# A nanobody against a STAS-like domain

An arginine on a helix of the target sits between the two oppositely charged groups it meets, an aspartate and a glutamate from the binder, both negative to its positive. Around it lie a proline, an exposed strand edge and the partly nonpolar face of another helix. The target is a STAS-like domain-containing protein from Comamonadaceae, and the binder is a nanobody (VHH).

Target sequence: MMSLTQLSLHQLALGPSGQGSALGSRARAVGLRRQVEAALEEGSKVVLDFDGVQATQSFVDELIGVVVLERGPDVLRQVSFKRCSTDMKAIVSFVVSDRAKQHLASLA

Starting nanobody: QVQLQESGGGLVQAGGSLRLSCAASGTGLFTLDFGWYRQAPGKEREFVAAIRFSGSTAYADSVKGRFTISRDNAKNTVYLQMNSLKPEDTAVYYCAVEAYLFSVSRYYKYWGQGTQVTVSS

Here is the predicted structure of the unmutated complex.
């Protein structure tokens, strides 16, 4: 039986000044990515919950794009993307598809 | 929605060869696995071969060494090369694809309509 790990991204609030910093956003994405990677190593399914989230393409790429590039698109069997806005669905689809193609090309 | 287009079935003499093809298409789609299954009259559908996006393959024991599955990821197409065919290989062959649809974040398995392979002695 495969366990489920849910990562809620809705806590991606701007910093105290109302601004997200590039380093802060990147560090948060890296931290969340480590949790995704740990869950995948354990054979868990991962739910990325985008409720209330408007993340950049670069944040999505660091969070999951890197994982797809490194491990290949088969990892998508263990990952779900919930409560994405229309814009977030488009960003996720682009990032994941692009990195999946790059993974294939690297195997040549 | 995923659309599957199968081809390549037909009548062939024992010892002969056939190549089946199945192309998957759709928008917002990512194909993960292709598989071939077959169903002879009066029998349950049985696994024949599968291939992952990575190229990893699996085969039923009854076809190992005779059948080869391959895929062209750029065309989202799977092939089944069937050599040394036997009358026991006579069946309707079905393509199956397991795909991730990003718009709804879900896996779906889709089946082709099937193509008849008949092996005469």
């Amino acid at each position: 039986m495969m366990s489920l790990t849910q990562l809620s991204l809705h806590q991606l609030a701007l910093g105290p000044s109302g601004q997200g910093s590039a380093l802060g956003s990147r560090a948060r994405a890296v931290g969340l990515r480590r949790q995704v990677e740990a869950a995948l190593e354990e054979g868990s399914k991962v739910v990325l919950d985008f409720d209330g989230v408007q993340a950049t393409q670069s944040f999505v790429d660091e969070l999951i794009g890197v994982v797809v590039l490194e491990r290949g698109p088969d990892v998508l069997r263990q990952v779900s993307f919930k409560r994405c806005s229309t814009d977030m669905k488009a960003i996720v689809s682009f990032v994941v598809s692009d990195r999946a193609k790059q993974h294939l090309a690297s195997l040549a | 929605q995923v659309q599957l287009q199968e081809s390549g079935g037909g009548l062939v003499q024992a010892g002969g060869s056939l190549r089946l093809s199945c192309a998957a298409s759709g928008t917002g789609l990512f194909t993960l696995d292709f598989g071939w299954y077959r169903q002879a009259p009066g029998k349950e559908r049985e696994f024949v071969a599968a291939i992952r996006f990575s190229g990893s393959t699996a085969y039923a024991d009854s076809v190992k060494g005779r059948f080869t599955i391959s895929r062209d990821n750029a065309k989202n197409t799977v092939y089944l090369q069937m050599n040394s065919l036997k009358p026991e290989d006579t069946a309707v062959y079905y393509c199956a694809v397991e795909a991730y649809l990003f718009s709804v974040s879900r896996y779906y398995k889709y089946w082709g309509q099937g193509t008849q392979v008949t092996v005469s002695s």

All structures and effects here are computed, with each outcome drawn from a comparison of predicted interfaces and none from measurement. Numbering runs sequentially along each chain and follows no antibody scheme.

The arginine is target Arg77, and its salt-bridge partners are binder Asp33 and Glu98. Nearby, binder Arg52 pairs with target Asp74, while binder Phe30, Leu32 and Phe53 gather around target Pro73. CDR3 reaches the strand at target Val79 and Phe81 and the helix at target Ser93 and Val96. Each variant is built on the current lead, initially the starting nanobody, and compared with it.

## p.Phe102Gln

The replacement p.Phe102Gln is predicted to diminish binding sharply. In the lead, this CDR3 ring rests against target Ser93 and Val96; with glutamine, the complex cannot be modelled reliably. A flexible polar amide is probably a poor substitute for a broad nonpolar surface here.

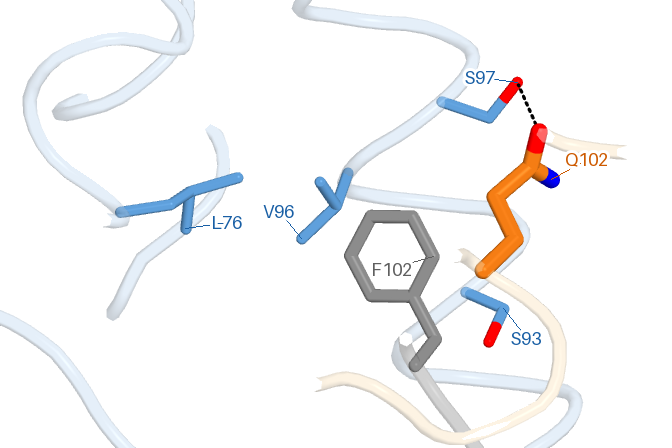
Binder p.Phe102Gln near target Leu76, Ser93, Val96 and Ser97, with the old side chain gray, the new one orange and target residues blue. Each close-up shows one of several predicted models, with close polar atoms joined by dashes; only those that persist from model to model count as bonds in the text.

## p.Leu32Tyr + p.Tyr107Phe

Together, p.Leu32Tyr + p.Tyr107Phe are expected to reduce affinity. Binder Leu32 lies against target Pro73 and Arg77, and binder Tyr107 also leans on that arginine. The variant adds bulk at one position and removes a hydroxyl at the other, but its placement is uncertain and the effects cannot be separated.

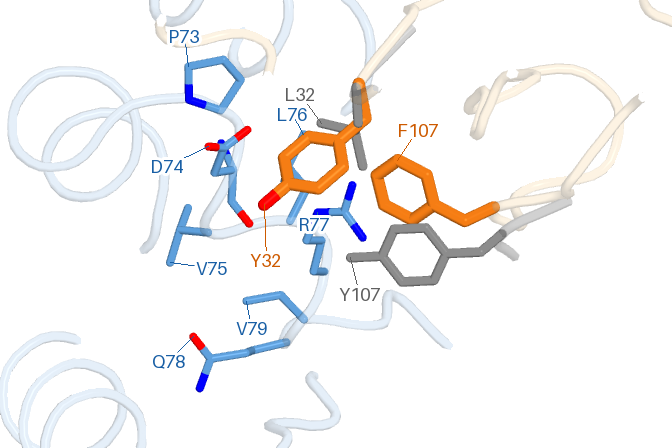
Binder p.Leu32Tyr + p.Tyr107Phe, overlaid on the lead's pose beside target Pro73, Asp74 and Arg77.

## p.Ser103Tyr

Introducing p.Ser103Tyr is predicted to boost binding. The CDR3 serine only grazes target Lys89, whereas tyrosine lies against it and makes a backbone hydrogen bond to it. Lysine's long hydrocarbon stem offers a good surface for an aromatic ring, which may explain the gain. This variant becomes the current lead.

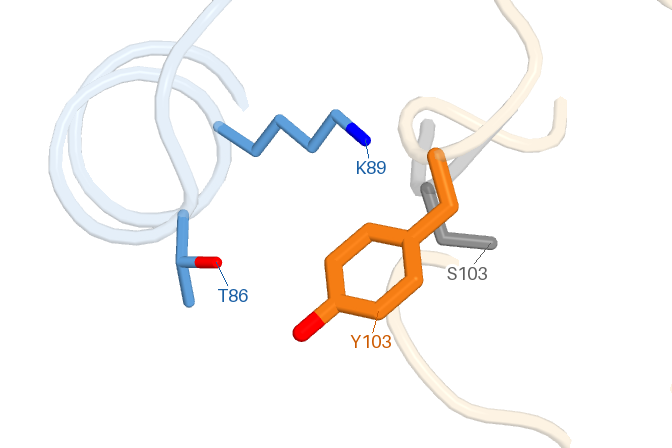
Binder p.Ser103Tyr with target Thr86 and Lys89.

## p.Leu32Tyr

On its own, p.Leu32Tyr is expected to reduce affinity greatly. Leucine's fit against target Pro73 and Arg77 gives way to a complex with no dependable arrangement. The space in front of CDR1 may be too tight for a long, rigid ring.

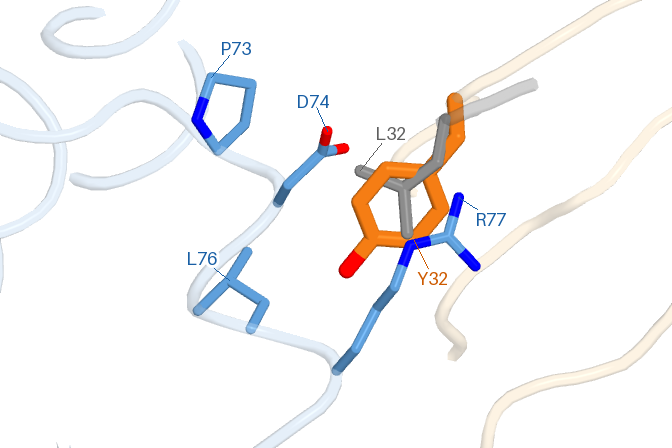
Binder p.Leu32Tyr among target Pro73, Asp74, Leu76 and Arg77.

## p.Phe53Tyr + p.Tyr107Ala

The pair p.Phe53Tyr + p.Tyr107Ala is expected to enhance affinity. In CDR2, Tyr53 keeps phenylalanine's contacts with target Pro73, Ala100 and Leu104. Binder Ala107 gives up the tyrosine's hydrogen bond and packing with target Arg77. Binder Phe102 also loses touch with target Leu76, and binder Tyr103 loses its backbone hydrogen bond to target Lys89.

These losses do not explain an improvement, and neither replacement can be credited alone. Both are carried into the current lead.

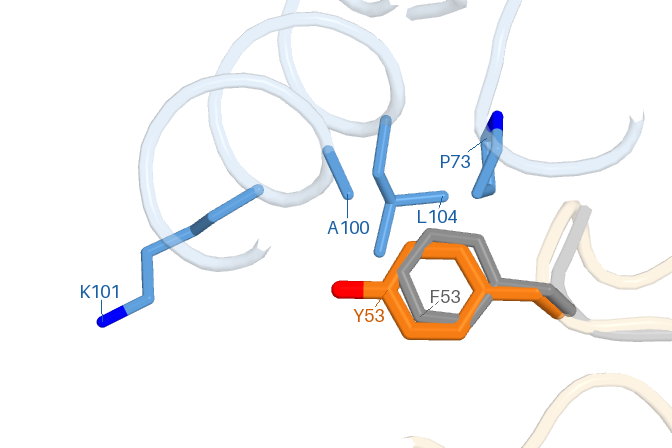
Binder p.Phe53Tyr with target Pro73, Ala100, Lys101 and Leu104.

## p.Tyr103Ser

A large loss of binding is predicted for the reversion p.Tyr103Ser. Although tyrosine only brushes target Lys89 in this lead, restoring serine leaves the complex poorly defined. The ring seems to matter more than that light contact suggests, perhaps by shaping CDR3.

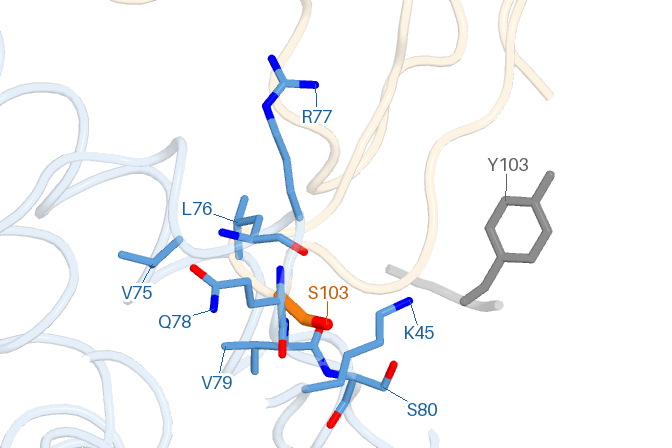
Binder p.Tyr103Ser, overlaid on the lead's pose, with target residues including Lys45, Arg77, Val79 and Ser80.

## p.Phe30Thr + p.Ser105Lys

Combining p.Phe30Thr + p.Ser105Lys is predicted to diminish binding severely. Binder Phe30 spans target Pro73, Ser97 and Ala100, while binder Ser105 sits against target Ser80 and Phe81 and hydrogen-bonds to the latter's backbone. The variant has no trustworthy docking. Threonine may cover too little surface, lysine may crowd the strand, or both.

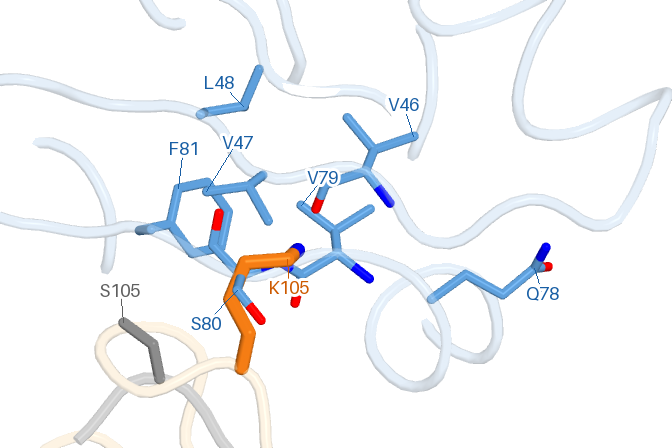
Binder p.Ser105Lys, overlaid on the lead's pose near target Val79, Ser80 and Phe81.

## p.Phe102Leu

With p.Phe102Leu, affinity is expected to be much reduced. Phenylalanine covers target Val92, Ser93 and Val96, but leucine retains only Ser93. Binder Phe30 picks up target Val96, while binder Tyr53 loses target Ala100 and binder Tyr100 loses its packing against target Phe81. Nonpolar character alone appears insufficient, and the ring's reach probably helps seat its neighbours.

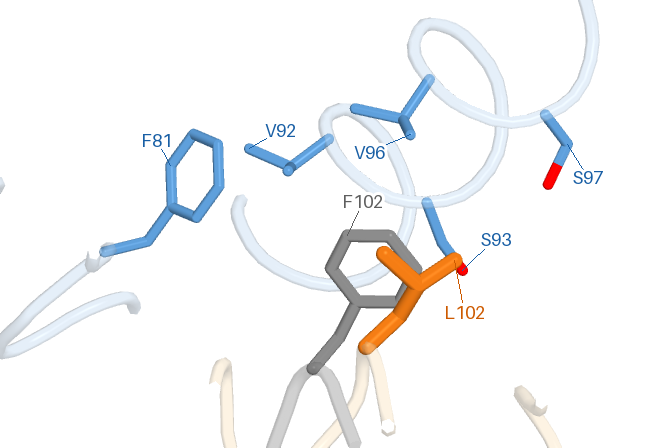
Binder p.Phe102Leu with target Phe81, Val92, Ser93 and Val96.

## p.Ala58Ser

The small CDR2 replacement p.Ala58Ser is predicted to boost binding. Neither side chain maintains contact with the target, so the interface offers no explanation. The added hydroxyl could act within the nanobody, though that is conjecture. Ser58 joins the current lead.

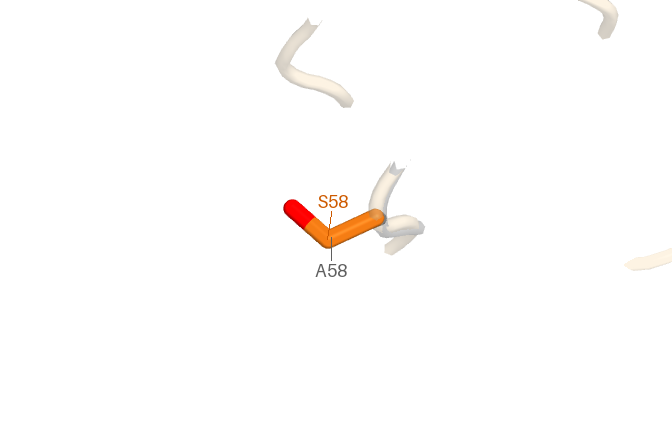
Binder p.Ala58Ser, with no target residue close enough to draw.

## p.Ser54Ala + p.Leu101Asp

Affinity is expected to fall steeply with p.Ser54Ala + p.Leu101Asp. Binder position 54 trades light contact with target Leu104 and Leu107 for equally light contact with target Asp74 and Leu104. Binder position 101 stays clear of the target, yet the whole nanobody shifts.

Binder Leu32 leaves target Pro73 and Arg77, binder Phe30 leaves target Ala100, and binder Arg52 approaches the like-charged target Arg77. New contacts from binder Tyr100 to target Arg77 and binder Phe102 to target Leu76 apparently do not compensate.

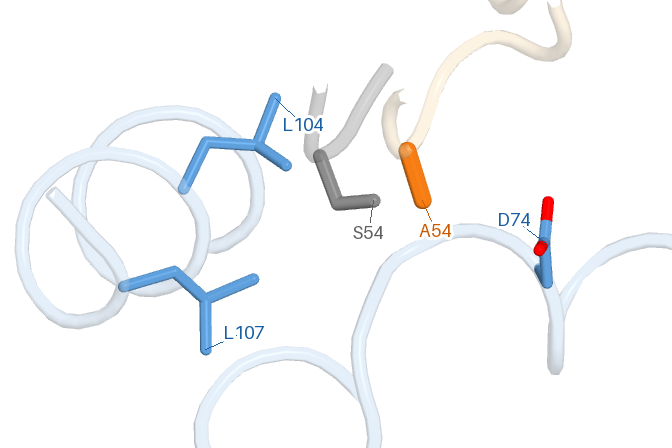
Binder p.Ser54Ala with target Asp74, Leu104 and Leu107.

## p.Leu101Asp

Alone, p.Leu101Asp is also predicted to diminish binding heavily, so it could account for the preceding result. The leucine has no lasting contact with the target, but with aspartate the nanobody cannot be placed with confidence. Sitting between binder Tyr100 and Phe102, leucine may support the loop in a way that a short, charged side chain cannot.

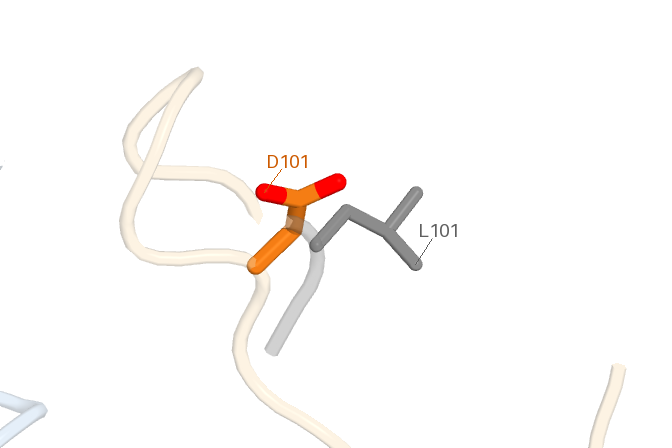
Binder p.Leu101Asp, with no target residue near enough to show.

## p.Tyr100Arg

The replacement p.Tyr100Arg is expected to reduce affinity drastically. Binder Tyr100 nestles against target Leu76 and Phe81 and hydrogen-bonds to the backbone of target Val79. No reliable complex emerges with arginine, which can donate hydrogen bonds but lacks the ring and would bring positive charge near target Arg77.

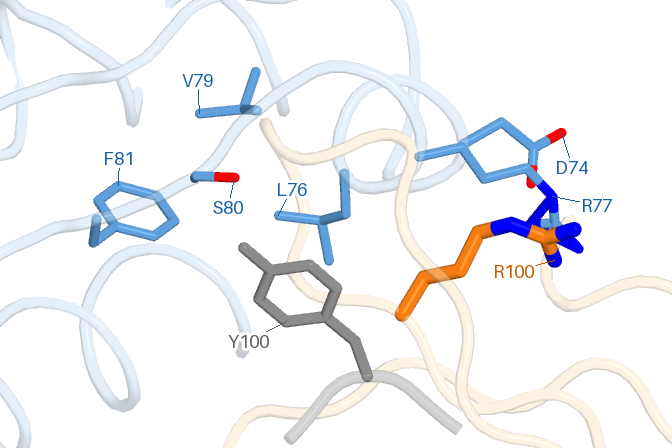
Binder p.Tyr100Arg, overlaid on the lead's pose with target Leu76, Arg77, Val79 and Phe81.

## p.Tyr100Phe

Removing just the hydroxyl, in p.Tyr100Phe, is predicted to diminish binding greatly. The ring that meets target Leu76 and Phe81 remains, yet the docking again becomes uncertain. This suggests that the hydrogen bond to target Val79 depends on the hydroxyl, and that the site needs ring and donor together.

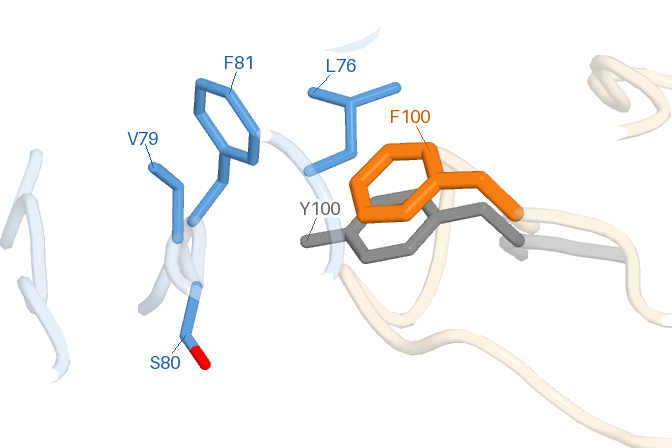
Binder p.Tyr100Phe with target Leu76, Val79, Ser80 and Phe81.

## p.Thr31Val + p.Asp33Lys

Reduced affinity is expected from p.Thr31Val + p.Asp33Lys. Binder position 31 makes no consistent target contact with either residue. Binder Asp33 bridges to target Arg77 but also lies near the like-charged target Asp74, whereas lysine merely skims the arginine. The lost salt bridge may contribute, although this pair cannot establish that.

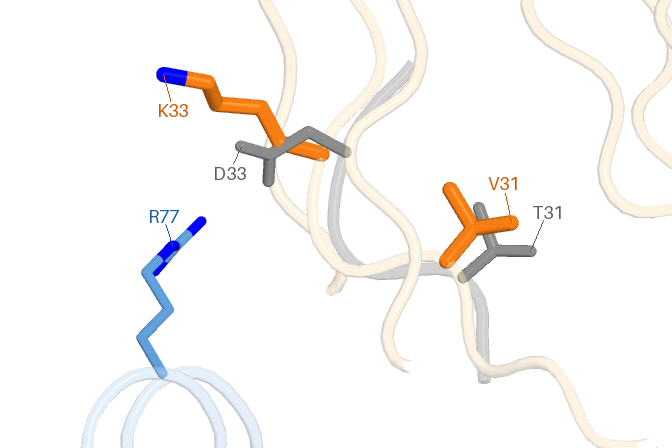
Binder p.Thr31Val + p.Asp33Lys with target Arg77.

## p.Leu32Gly + p.Ser54Asp

The combination p.Leu32Gly + p.Ser54Asp is predicted to diminish binding markedly, and no well-defined complex results. Glycine removes the side chain that meets target Pro73 and Arg77, while aspartate puts a charge where serine grazes target Leu104 and Leu107. Either could be responsible.

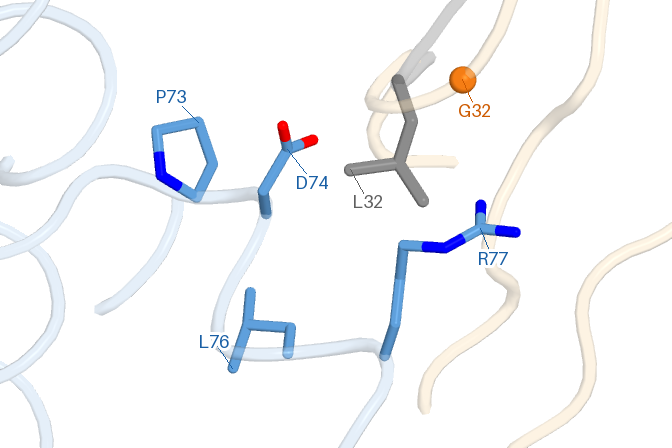
Binder p.Leu32Gly with target Pro73, Asp74, Leu76 and Arg77.

## p.Phe102Tyr + p.Tyr103Arg

For p.Phe102Tyr + p.Tyr103Arg, the expected reduction in affinity is large. In this lead, binder Phe102 contacts target Phe81, Val92, Ser93 and Val96, and binder Tyr103 again has both packing and a backbone hydrogen bond with target Lys89. The variant's placement is unreliable. A hydroxyl in the mostly nonpolar patch and a positive charge beside the lysine are both plausible causes.

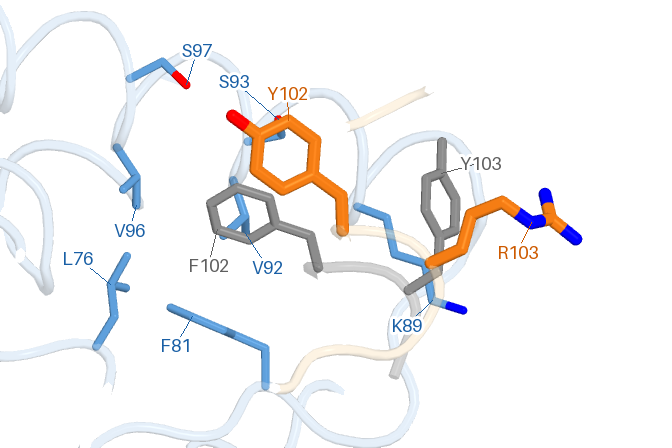
Binder p.Phe102Tyr + p.Tyr103Arg, overlaid on the lead's pose with target Phe81, Lys89, Val92, Ser93 and Val96.

## p.Thr31Val

By itself, p.Thr31Val is predicted to leave binding essentially unchanged. The two side chains have similar shapes and neither engages the target, although binder Tyr103 loses its packing against target Lys89. The lead keeps threonine.

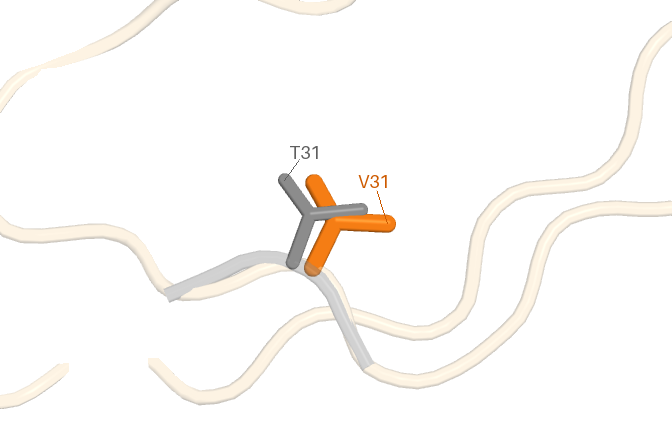
Binder p.Thr31Val, with no target residue within drawing range.

## p.Asp33Lys + p.Ser54Ala

Little change in affinity is expected from p.Asp33Lys + p.Ser54Ala. Binder Lys33 again forfeits the salt bridge to target Arg77, and binder Ala54 lightly touches target His103, Leu104 and Leu107. Meanwhile, binder Leu32 gains contact with target Leu76, and binder Glu98 settles against target Arg77.

Those contacts, with relief of the repulsion from target Asp74, may offset the loss. The Asp33 bridge therefore looks dispensable in some settings, but the pair is not carried forward.

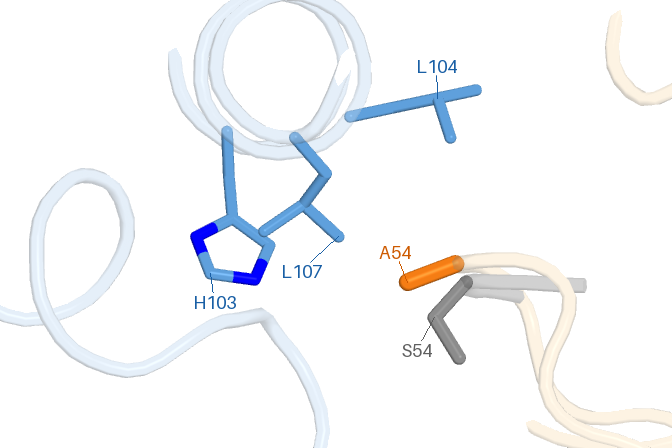
Binder p.Ser54Ala with target His103, Leu104 and Leu107.

## p.Thr31Val + p.Ser54Ala

Pairing p.Thr31Val + p.Ser54Ala is predicted to diminish binding. Binder Val31 remains off the interface, and binder Ala54 grazes target Leu104 and Leu107 just as serine does. The contacts leave the decline unexplained. Each replacement also occurs in a neutral variant, so their effects may depend on context.

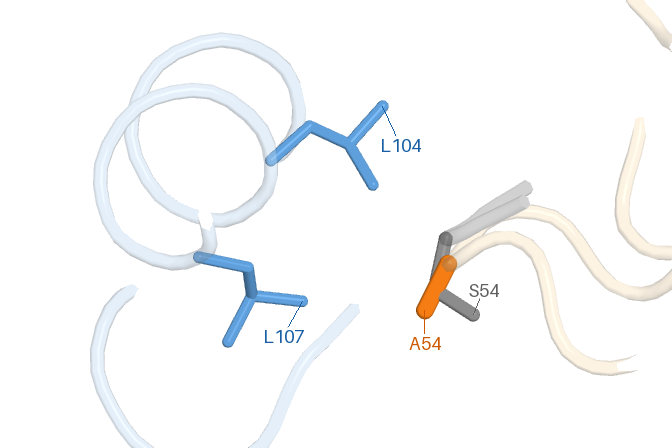
Binder p.Ser54Ala with target Leu104 and Leu107.

## What the target asks of a binder

The best design carries p.Phe53Tyr + p.Ala58Ser + p.Ser103Tyr + p.Tyr107Ala. It is predicted to bind far better than the starting nanobody, with moderate confidence in its modelled interface.

Final nanobody: QVQLQESGGGLVQAGGSLRLSCAASGTGLFTLDFGWYRQAPGKEREFVAAIRYSGSTSYADSVKGRFTISRDNAKNTVYLQMNSLKPEDTAVYYCAVEAYLFYVSRAYKYWGQGTQVTVSS

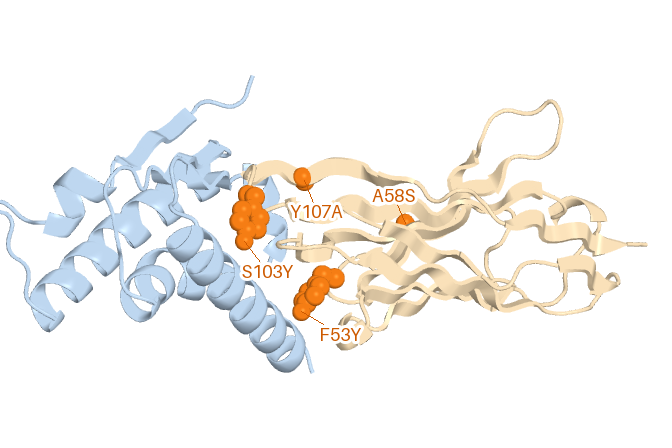
The whole final complex, with the target pale blue, the binder pale orange and side chains that differ from the start as orange spheres.

The predictions favor a precise aromatic run in CDR3. Tyr100 offers a ring to target Leu76 and Phe81 and a hydrogen bond to the Val79 backbone. Phe102 covers the patch around target Val92 and Val96, and Tyr103 lies along target Lys89. Binder Leu101 is favored over aspartate despite having no steady partner on the target.

Around target Pro73, the predictions favor compact, nonpolar binder Leu32, with rings at binder positions 30 and 53. Binder Ser105 meets the strand edge, though the evidence for it and for Phe30 comes from a shared variant. Binder Glu98 and Arg52 complement target Arg77 and Asp74, but neither is varied. Asp33 seems more negotiable, the tyrosine at binder position 107 can be given up alongside p.Phe53Tyr, and Ser58 is favored for no evident interface reason.

The changes to avoid, by these predictions, are removing the ring or hydroxyl of binder Tyr100, shrinking Phe102 or Tyr103, putting aspartate at position 101, and enlarging Leu32 to tyrosine.